# Reading a nanobody interface, mutation by mutation

The target is a DUF6933 domain-containing protein from Flavobacteriaceae: MTEIFTTKKLEKIIKKKIDSQTIELENIFGKWNASVLFIAKKKYLIFVNAKTFYSVIIPQFSTKDLDKISELFLENFHAQLNFEKISLDFDLLKQNIGELRFRQTDNDKKVTGIINYYISKIDYLKYDYEIFNSMVIREMTKKLNITPFKQLNWKLPNEVMSEIIKTTSV

The starting binder is a nanobody, numbered sequentially along its chain: QVQLVESGGGLVRPGGSLRLSCAASGSISSFKAVGWYRQAPGKQRELVARIFADGPIGYADSVKGRFTISRDNAKNAVYLQMNSLKPEDTAVYYCNAVGETGYYSSYWGQGTQVTVSS

Predicted complex (target, then binder):
């Protein structure tokens, strides 16, 4: 299982999915924080990994997708890794991620600050595009994942994600 | 594929200066970032300095104020000016370049030895 801590903005949208029970689970990726963003009046989910600042976007999300959200996250995370040429076997990724458990915010101001910065960056980038198909979303997400951070010792999120994957799996 | 070749290492006394050079076989302006790592014996490789294509520069805290990274796009070269050298700076220094596509376009030189000793 993978714990996803939600911003208050996302919590309001997926309130029925919020699980208040805490369980301690460990996997190589650790926890994520998630929020909602809007592109061309359509709803998207953004997930940011707390260790790496790696981001994953689920395009055009609706509440009827809640029952399959773990599959959507897994598919979009794997697709984003492949787009950025980070190799990981899908079954290994599925084993590590498992089911998503959405929580109220963990008050991690570092990661929510990164989410807000990424949302602002998307607000600028979207004006470079006329349509927002899945490939455009992969490209915009990649631009987030190559953003340098002092908190990552001037490494890129995709570099740190790649290092975690290489260190702990094949 | 791009090759990176370091030069300018050597033996220097504490408080001295060295200038490292990294020559690239291709255009360094095409990379997201170019920079320097170092590895001391028995230690993990650490980032020392990095310059990004859009201008920002990052330094490790241990070298900030003493080391200066620069690049010359016309010569396809990256430089590390190392001043006020300390014995703790003794390491093999590696040039590194990363592209937009992540690990697949991460390139490393073979390294140049820097020794700071009385």

The site includes the target's Glu84 to Ile86 and a stretch of helix and loop from Lys142 to Lys166, mixing charged residues with hydrophobic Ile146, Pro148, Trp154 and Leu156. Every structure and outcome here is computed, and nothing has been measured. Each round is compared with the baseline, the best design so far.

## Round 1

What does proline in place of Tyr104, in CDR3, do? It comes out ahead in the prediction and joins the baseline. Tyrosine rested against target Lys85, whereas proline meets target Ile86, Asn158 and Ser162. Its compact ring may fit this surface better while stiffening the loop.

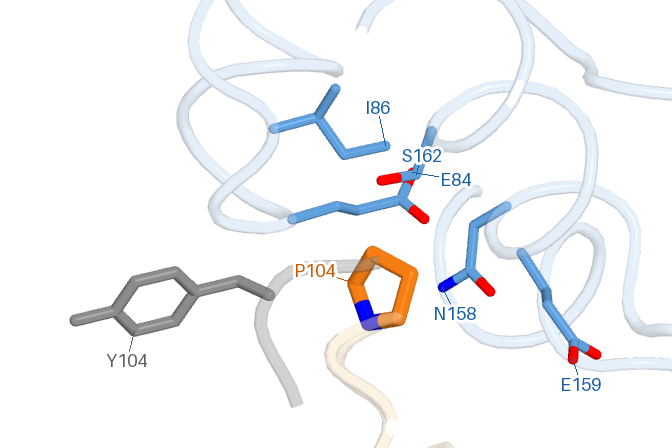
Proline in place of Tyr104 near target Ile86, Asn158 and Ser162, with the old side chain gray, the new orange and target residues blue. These views use one predicted model apiece and draw its polar contacts as dashes; some don't hold up in repeat predictions, and the text doesn't count them.

## Round 2

What about tryptophan in place of Gly58, in CDR2, with glycine in place of Pro104? The pair is a large predicted loss, and no reliable binding arrangement emerges. Gly58 only grazed target Trp154. Added bulk there, or the missing proline ring, could be responsible.

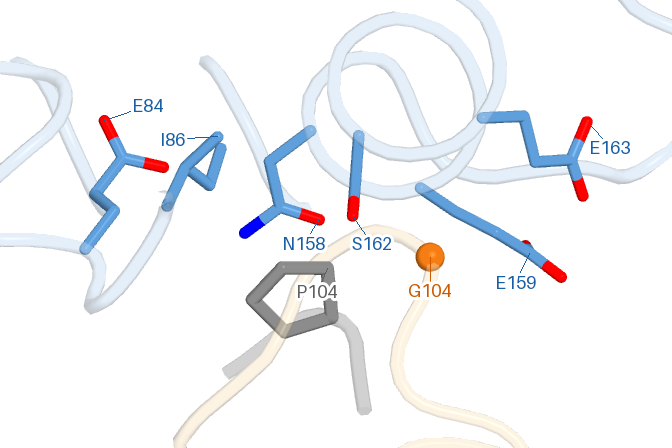
Glycine in place of Pro104, near target Ile86, Asn158 and Ser162.

## Round 3

Suppose we put tyrosine in place of Lys32, aspartate in place of Gly102, glutamate in place of Tyr103 and glycine in place of Ser105? The calculation favors the set, and all four are kept.

In CDR1, Tyr32 retains lysine's contact with target Leu156, and adds packing on target Ile146 and a hydrogen bond to its backbone. Position 102 gives up a backbone hydrogen bond to target Asn158, and 103 loses its packing on target Glu84 and Lys85. Both acids lie loosely near target lysines, while Gly105 hardly makes contact. Tyr32 is a plausible contributor, but is not tested alone.

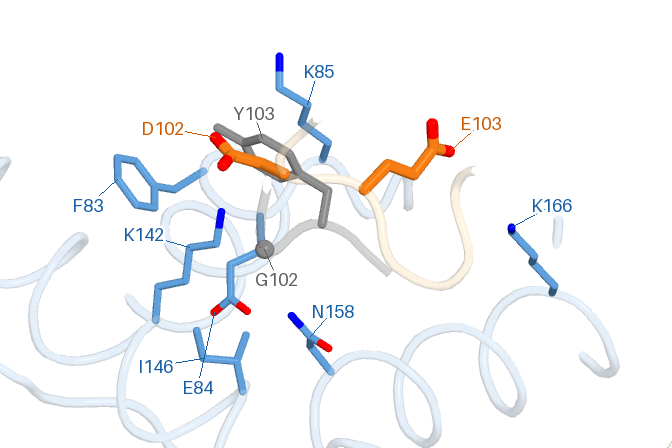
Glutamate in place of Tyr103 and aspartate in place of Gly102, near target Lys85, Lys142 and Lys166.

## Round 4

How does glutamate in place of Gly58 fare alone? It is strongly disfavored by the calculation, with no dependable placement of the binder. This spot beside target Trp154 may lack room for a side chain, or may need glycine's backbone freedom.

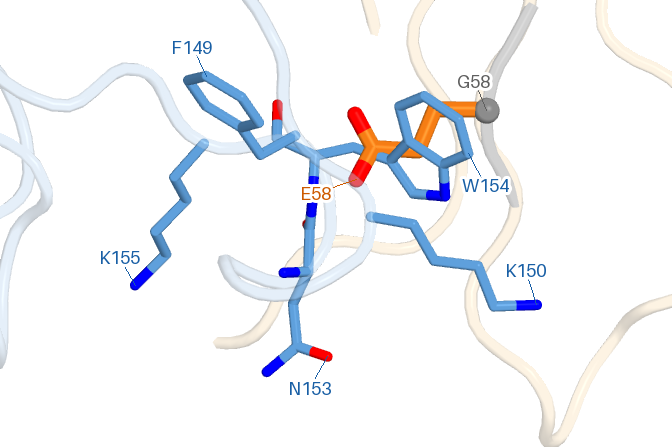
Glutamate in place of Gly58, near target Lys150, Trp154 and Lys155.

## Round 5

Now take tyrosine in place of Phe52, Val98 and Glu103, with phenylalanine in place of Gly58. What follows? The design falls far behind in the prediction.

Tyr52 hydrogen-bonds to target Trp154's backbone, Phe58 leans on that residue, and Tyr98 hydrogen-bonds to target Asn158 and Glu159. Yet Tyr103 finds no lasting partner, and the binder shifts, losing Tyr32's hydrogen bond and Pro104's contact with target Ile86. New contacts can come at the expense of existing ones.

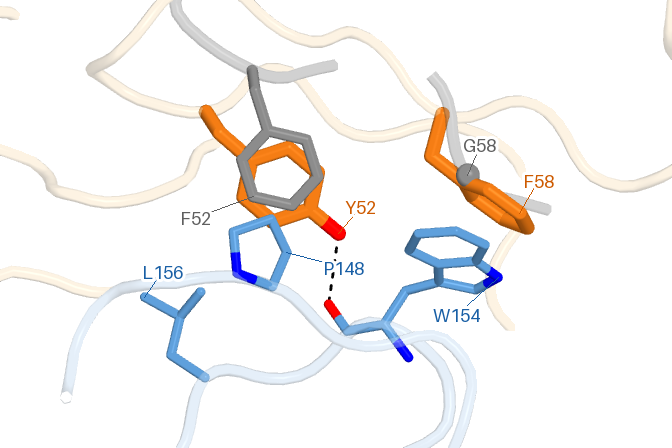
Tyrosine in place of Phe52 and phenylalanine in place of Gly58, near target Pro148, Trp154 and Leu156.

## Round 6

Does asparagine in place of Tyr59 matter? The prediction is essentially unchanged, so tyrosine stays. Either residue merely brushes target Trp154, suggesting that this CDR2 side chain contributes little.

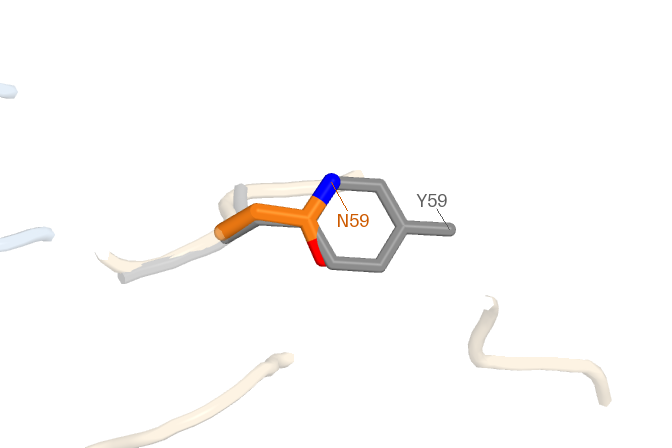
Asparagine in place of Tyr59, with no target residue close enough to draw.

## Round 7

What if we use leucine in place of Tyr32 and Phe52, and glutamine in place of Asp102 and Glu103? This is expected to hurt badly, and the complex can no longer be modelled with confidence. Gone are the rings against target Ile146 and Pro148, a hydrogen-bonding hydroxyl and two negative charges. Their effects cannot be separated.

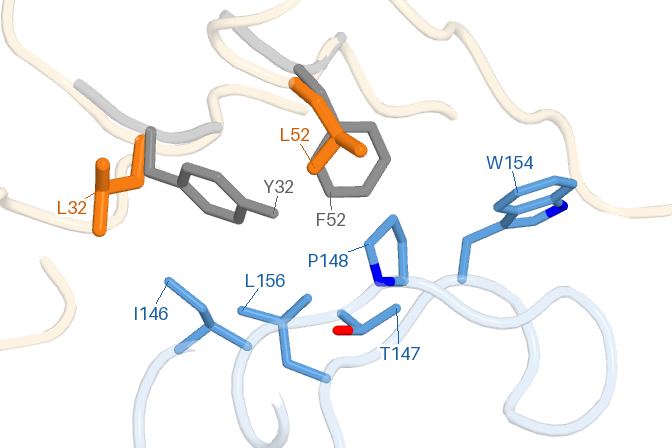
Leucine in place of Tyr32 and Phe52, near target Ile146, Pro148 and Leu156.

## Round 8

And glycine in place of Tyr32, by itself? The predicted loss is large, leaving the binder's position uncertain. Glycine has no side chain to cover target Ile146 and Leu156 or reach the Ile146 backbone, so position 32 appears to be an anchor.

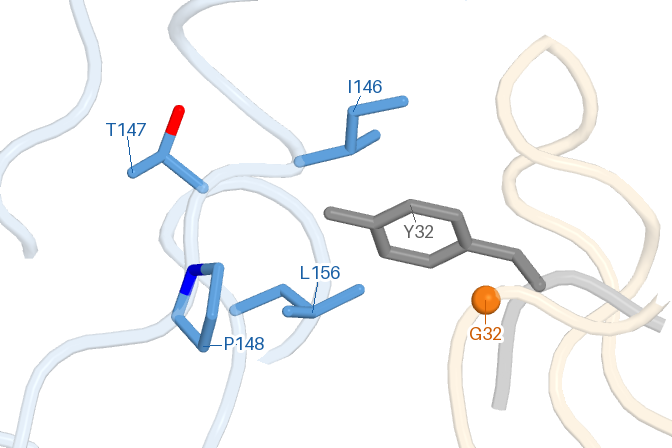
Glycine in place of Tyr32, near target Ile146 and Leu156.

## Round 9

What comes of valine in place of Arg50 and leucine in place of Asp102? They are expected to reduce affinity sharply, and no convincing complex forms. In CDR2, Arg50 made a salt bridge with target Glu159 and a hydrogen bond to target Trp154's backbone. Valine can make neither, making it the likelier cause, since Asp102 had only glancing contacts.

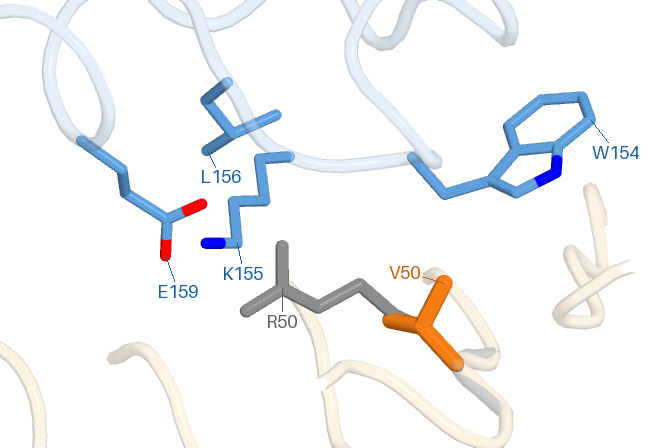
Valine in place of Arg50, near target Trp154 and Glu159.

## Round 10

What happens with arginine in place of Asp102? The calculation rates it about level, and aspartate remains. Arginine finds no steady partner, and Pro104 loses contact with target Ile86 and Asn158. Charge at 102 seems to matter little in this baseline.

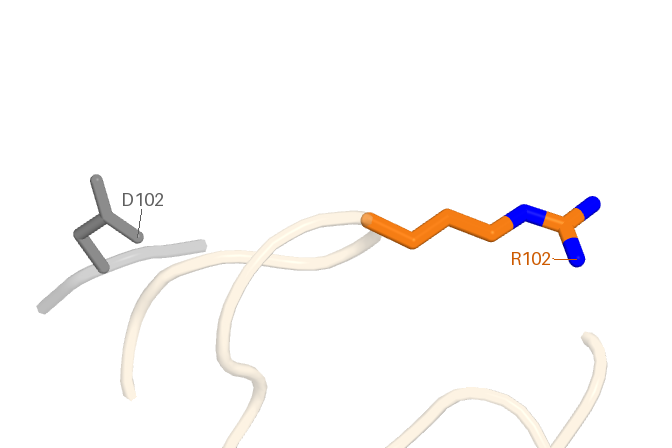
Arginine in place of Asp102, with no target residue close enough to draw.

## Round 11

How about alanine in place of Gly105? There is no clear predicted gain or loss, so glycine stays. The faint touch on target Glu159 disappears, while Thr101 gains a backbone hydrogen bond to target Lys142. A methyl group seems tolerable here.

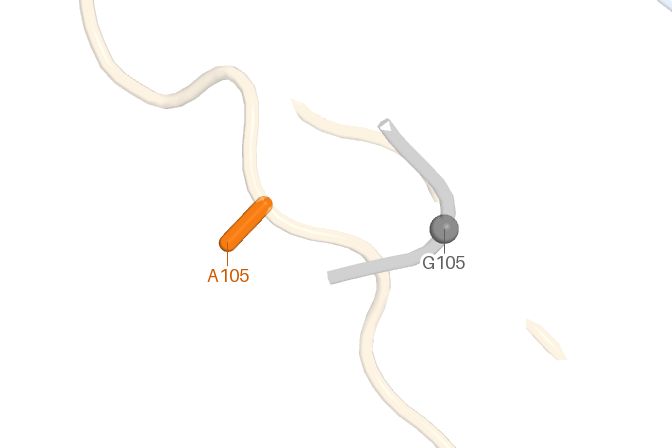
Alanine in place of Gly105, with no target residue close enough to draw.

## Round 12

What do histidine in place of Tyr32 and aspartate in place of Gly99 bring? Together they are expected to enhance affinity, and both enter the baseline. Histidine, another polar ring, preserves the hydrogen bond and the packing on target Ile146 and Leu156. Position 99 has no steady contact before or after, but Asp102 now forms a salt bridge with target Lys85. CDR3 may settle differently, though neither mutation can be credited alone.

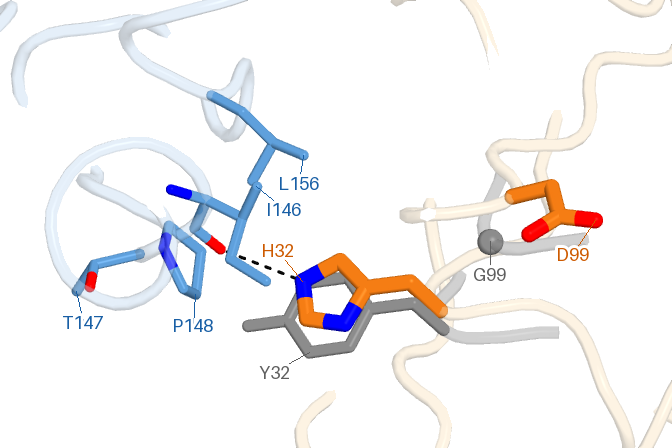
Histidine in place of Tyr32 and aspartate in place of Gly99, with target Ile146, Pro148 and Leu156.

## Round 13

Where do asparagine in place of Phe52 and arginine in place of Gly105 leave us? Far behind in the prediction, without a trustworthy model of the complex. Asparagine is a poor substitute for a hydrophobic ring against target Pro148, and arginine might crowd the space near target Glu159.

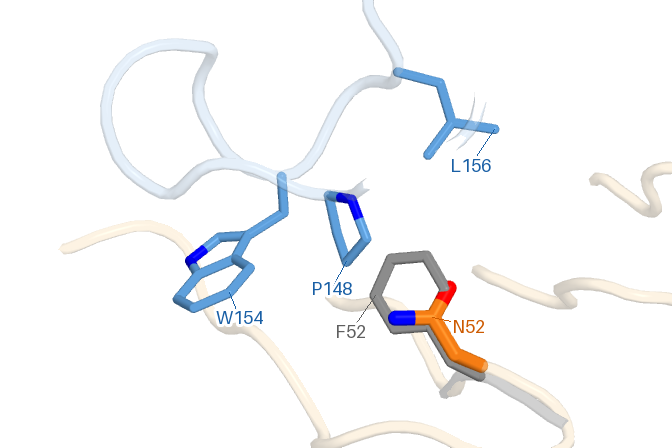
Asparagine in place of Phe52, near target Pro148, Trp154 and Leu156.

## Round 14

Consider leucine in place of His32, isoleucine in place of Val98, proline in place of Glu103 and glycine in place of Pro104. What results? The calculation heavily disfavors them.

Leu32 keeps the packing but cannot make histidine's hydrogen bond, and Ile98 settles against target Leu156. Pro103 takes over contacts with target Ile86 and Asn158, while Gly104 makes only light ones. The baseline's salt bridges, Glu103 to target Lys166 and Asp102 to target Lys85, both vanish. Hydrophobic contact apparently fails to make up for the polar losses.

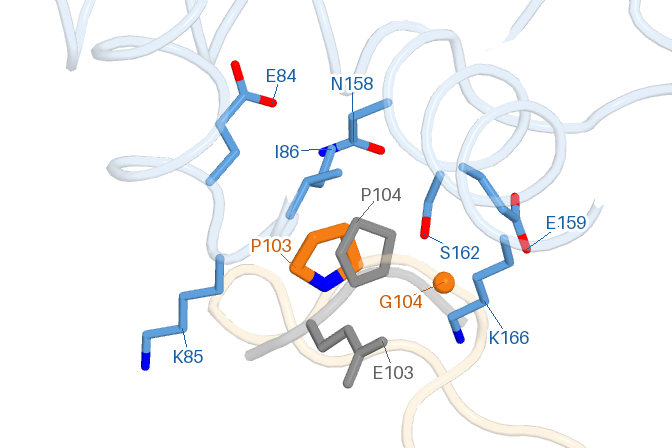
Proline in place of Glu103 and glycine in place of Pro104, near target Ile86, Asn158 and Lys166.

## Round 15

What about aspartate in place of Phe52, isoleucine in place of Gly58, tyrosine in place of Asn96 and valine in place of Thr101? The combination is a large predicted loss.

Asp52 and Ile58 make no lasting contact, and Val101 keeps a backbone hydrogen bond to target Lys85. The binder shifts, with Tyr96 reaching target Pro148 and Trp154. His32 and Arg50 both lose their hydrogen bonds to the target backbone, which may explain the cost.

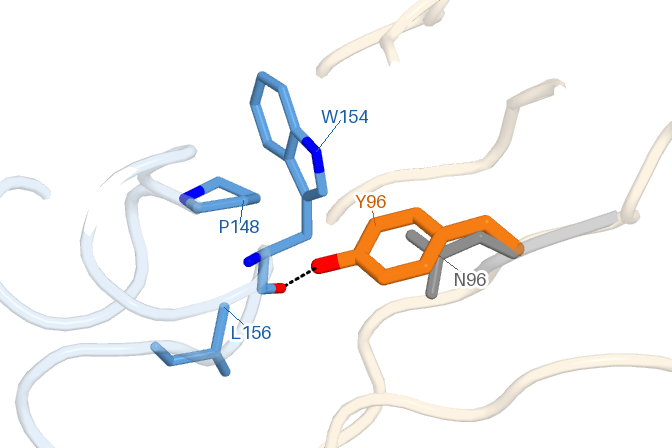
Tyrosine in place of Asn96, near target Pro148, Trp154 and Leu156.

## Round 16

What does threonine in place of Gly58 do? It is expected to hurt considerably. Threonine does press against target Trp154, but His32 loses target Leu156, and Thr101 loses its hydrogen bond to target Lys85. Even a modest side chain here seems to disturb the wider fit.

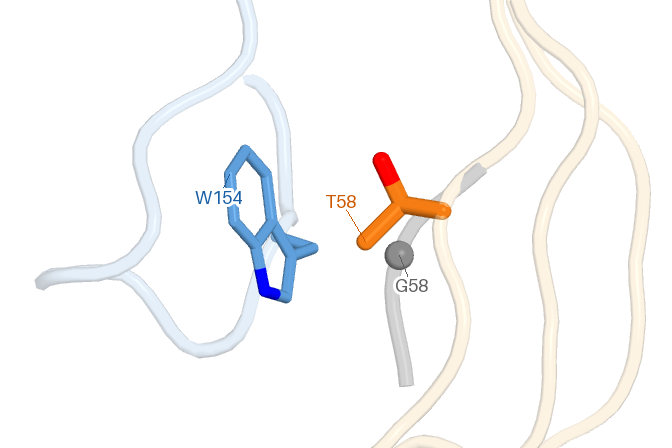
Threonine in place of Gly58, beside target Trp154.

## What this target wants

The best design is the baseline from round 12: QVQLVESGGGLVRPGGSLRLSCAASGSISSFHAVGWYRQAPGKQRELVARIFADGPIGYADSVKGRFTISRDNAKNAVYLQMNSLKPEDTAVYYCNAVDETDEPGSYWGQGTQVTVSS

It carries His32, Asp99, Asp102, Glu103, Pro104 and Gly105. It comes out far ahead of the start in the prediction, although its modelled interface is only moderately confident.

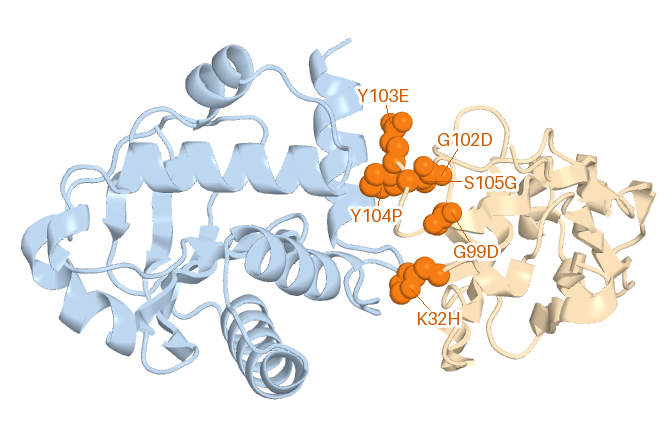
The final complex, with the target pale blue, the binder pale orange and side chains differing from the start as orange spheres.

The predictions favor a hydrogen-bonding ring at binder position 32, covering target Ile146 and Leu156, and proline at 104, against target Ile86, Asn158, Glu159 and Ser162. They also support keeping Arg50 for target Glu159 and Trp154, and Phe52 for target Pro148, though neither is mutated alone. Acids at 102 and 103 pair with target Lys85 and Lys166, but the evidence for needing them is weaker.

The predictions argue against stripping the side chain from position 32, and against replacing Gly58, where every design with a substitution falls far behind. Extra contacts are not expected to help when they displace the existing hydrogen bonds to the target's backbone.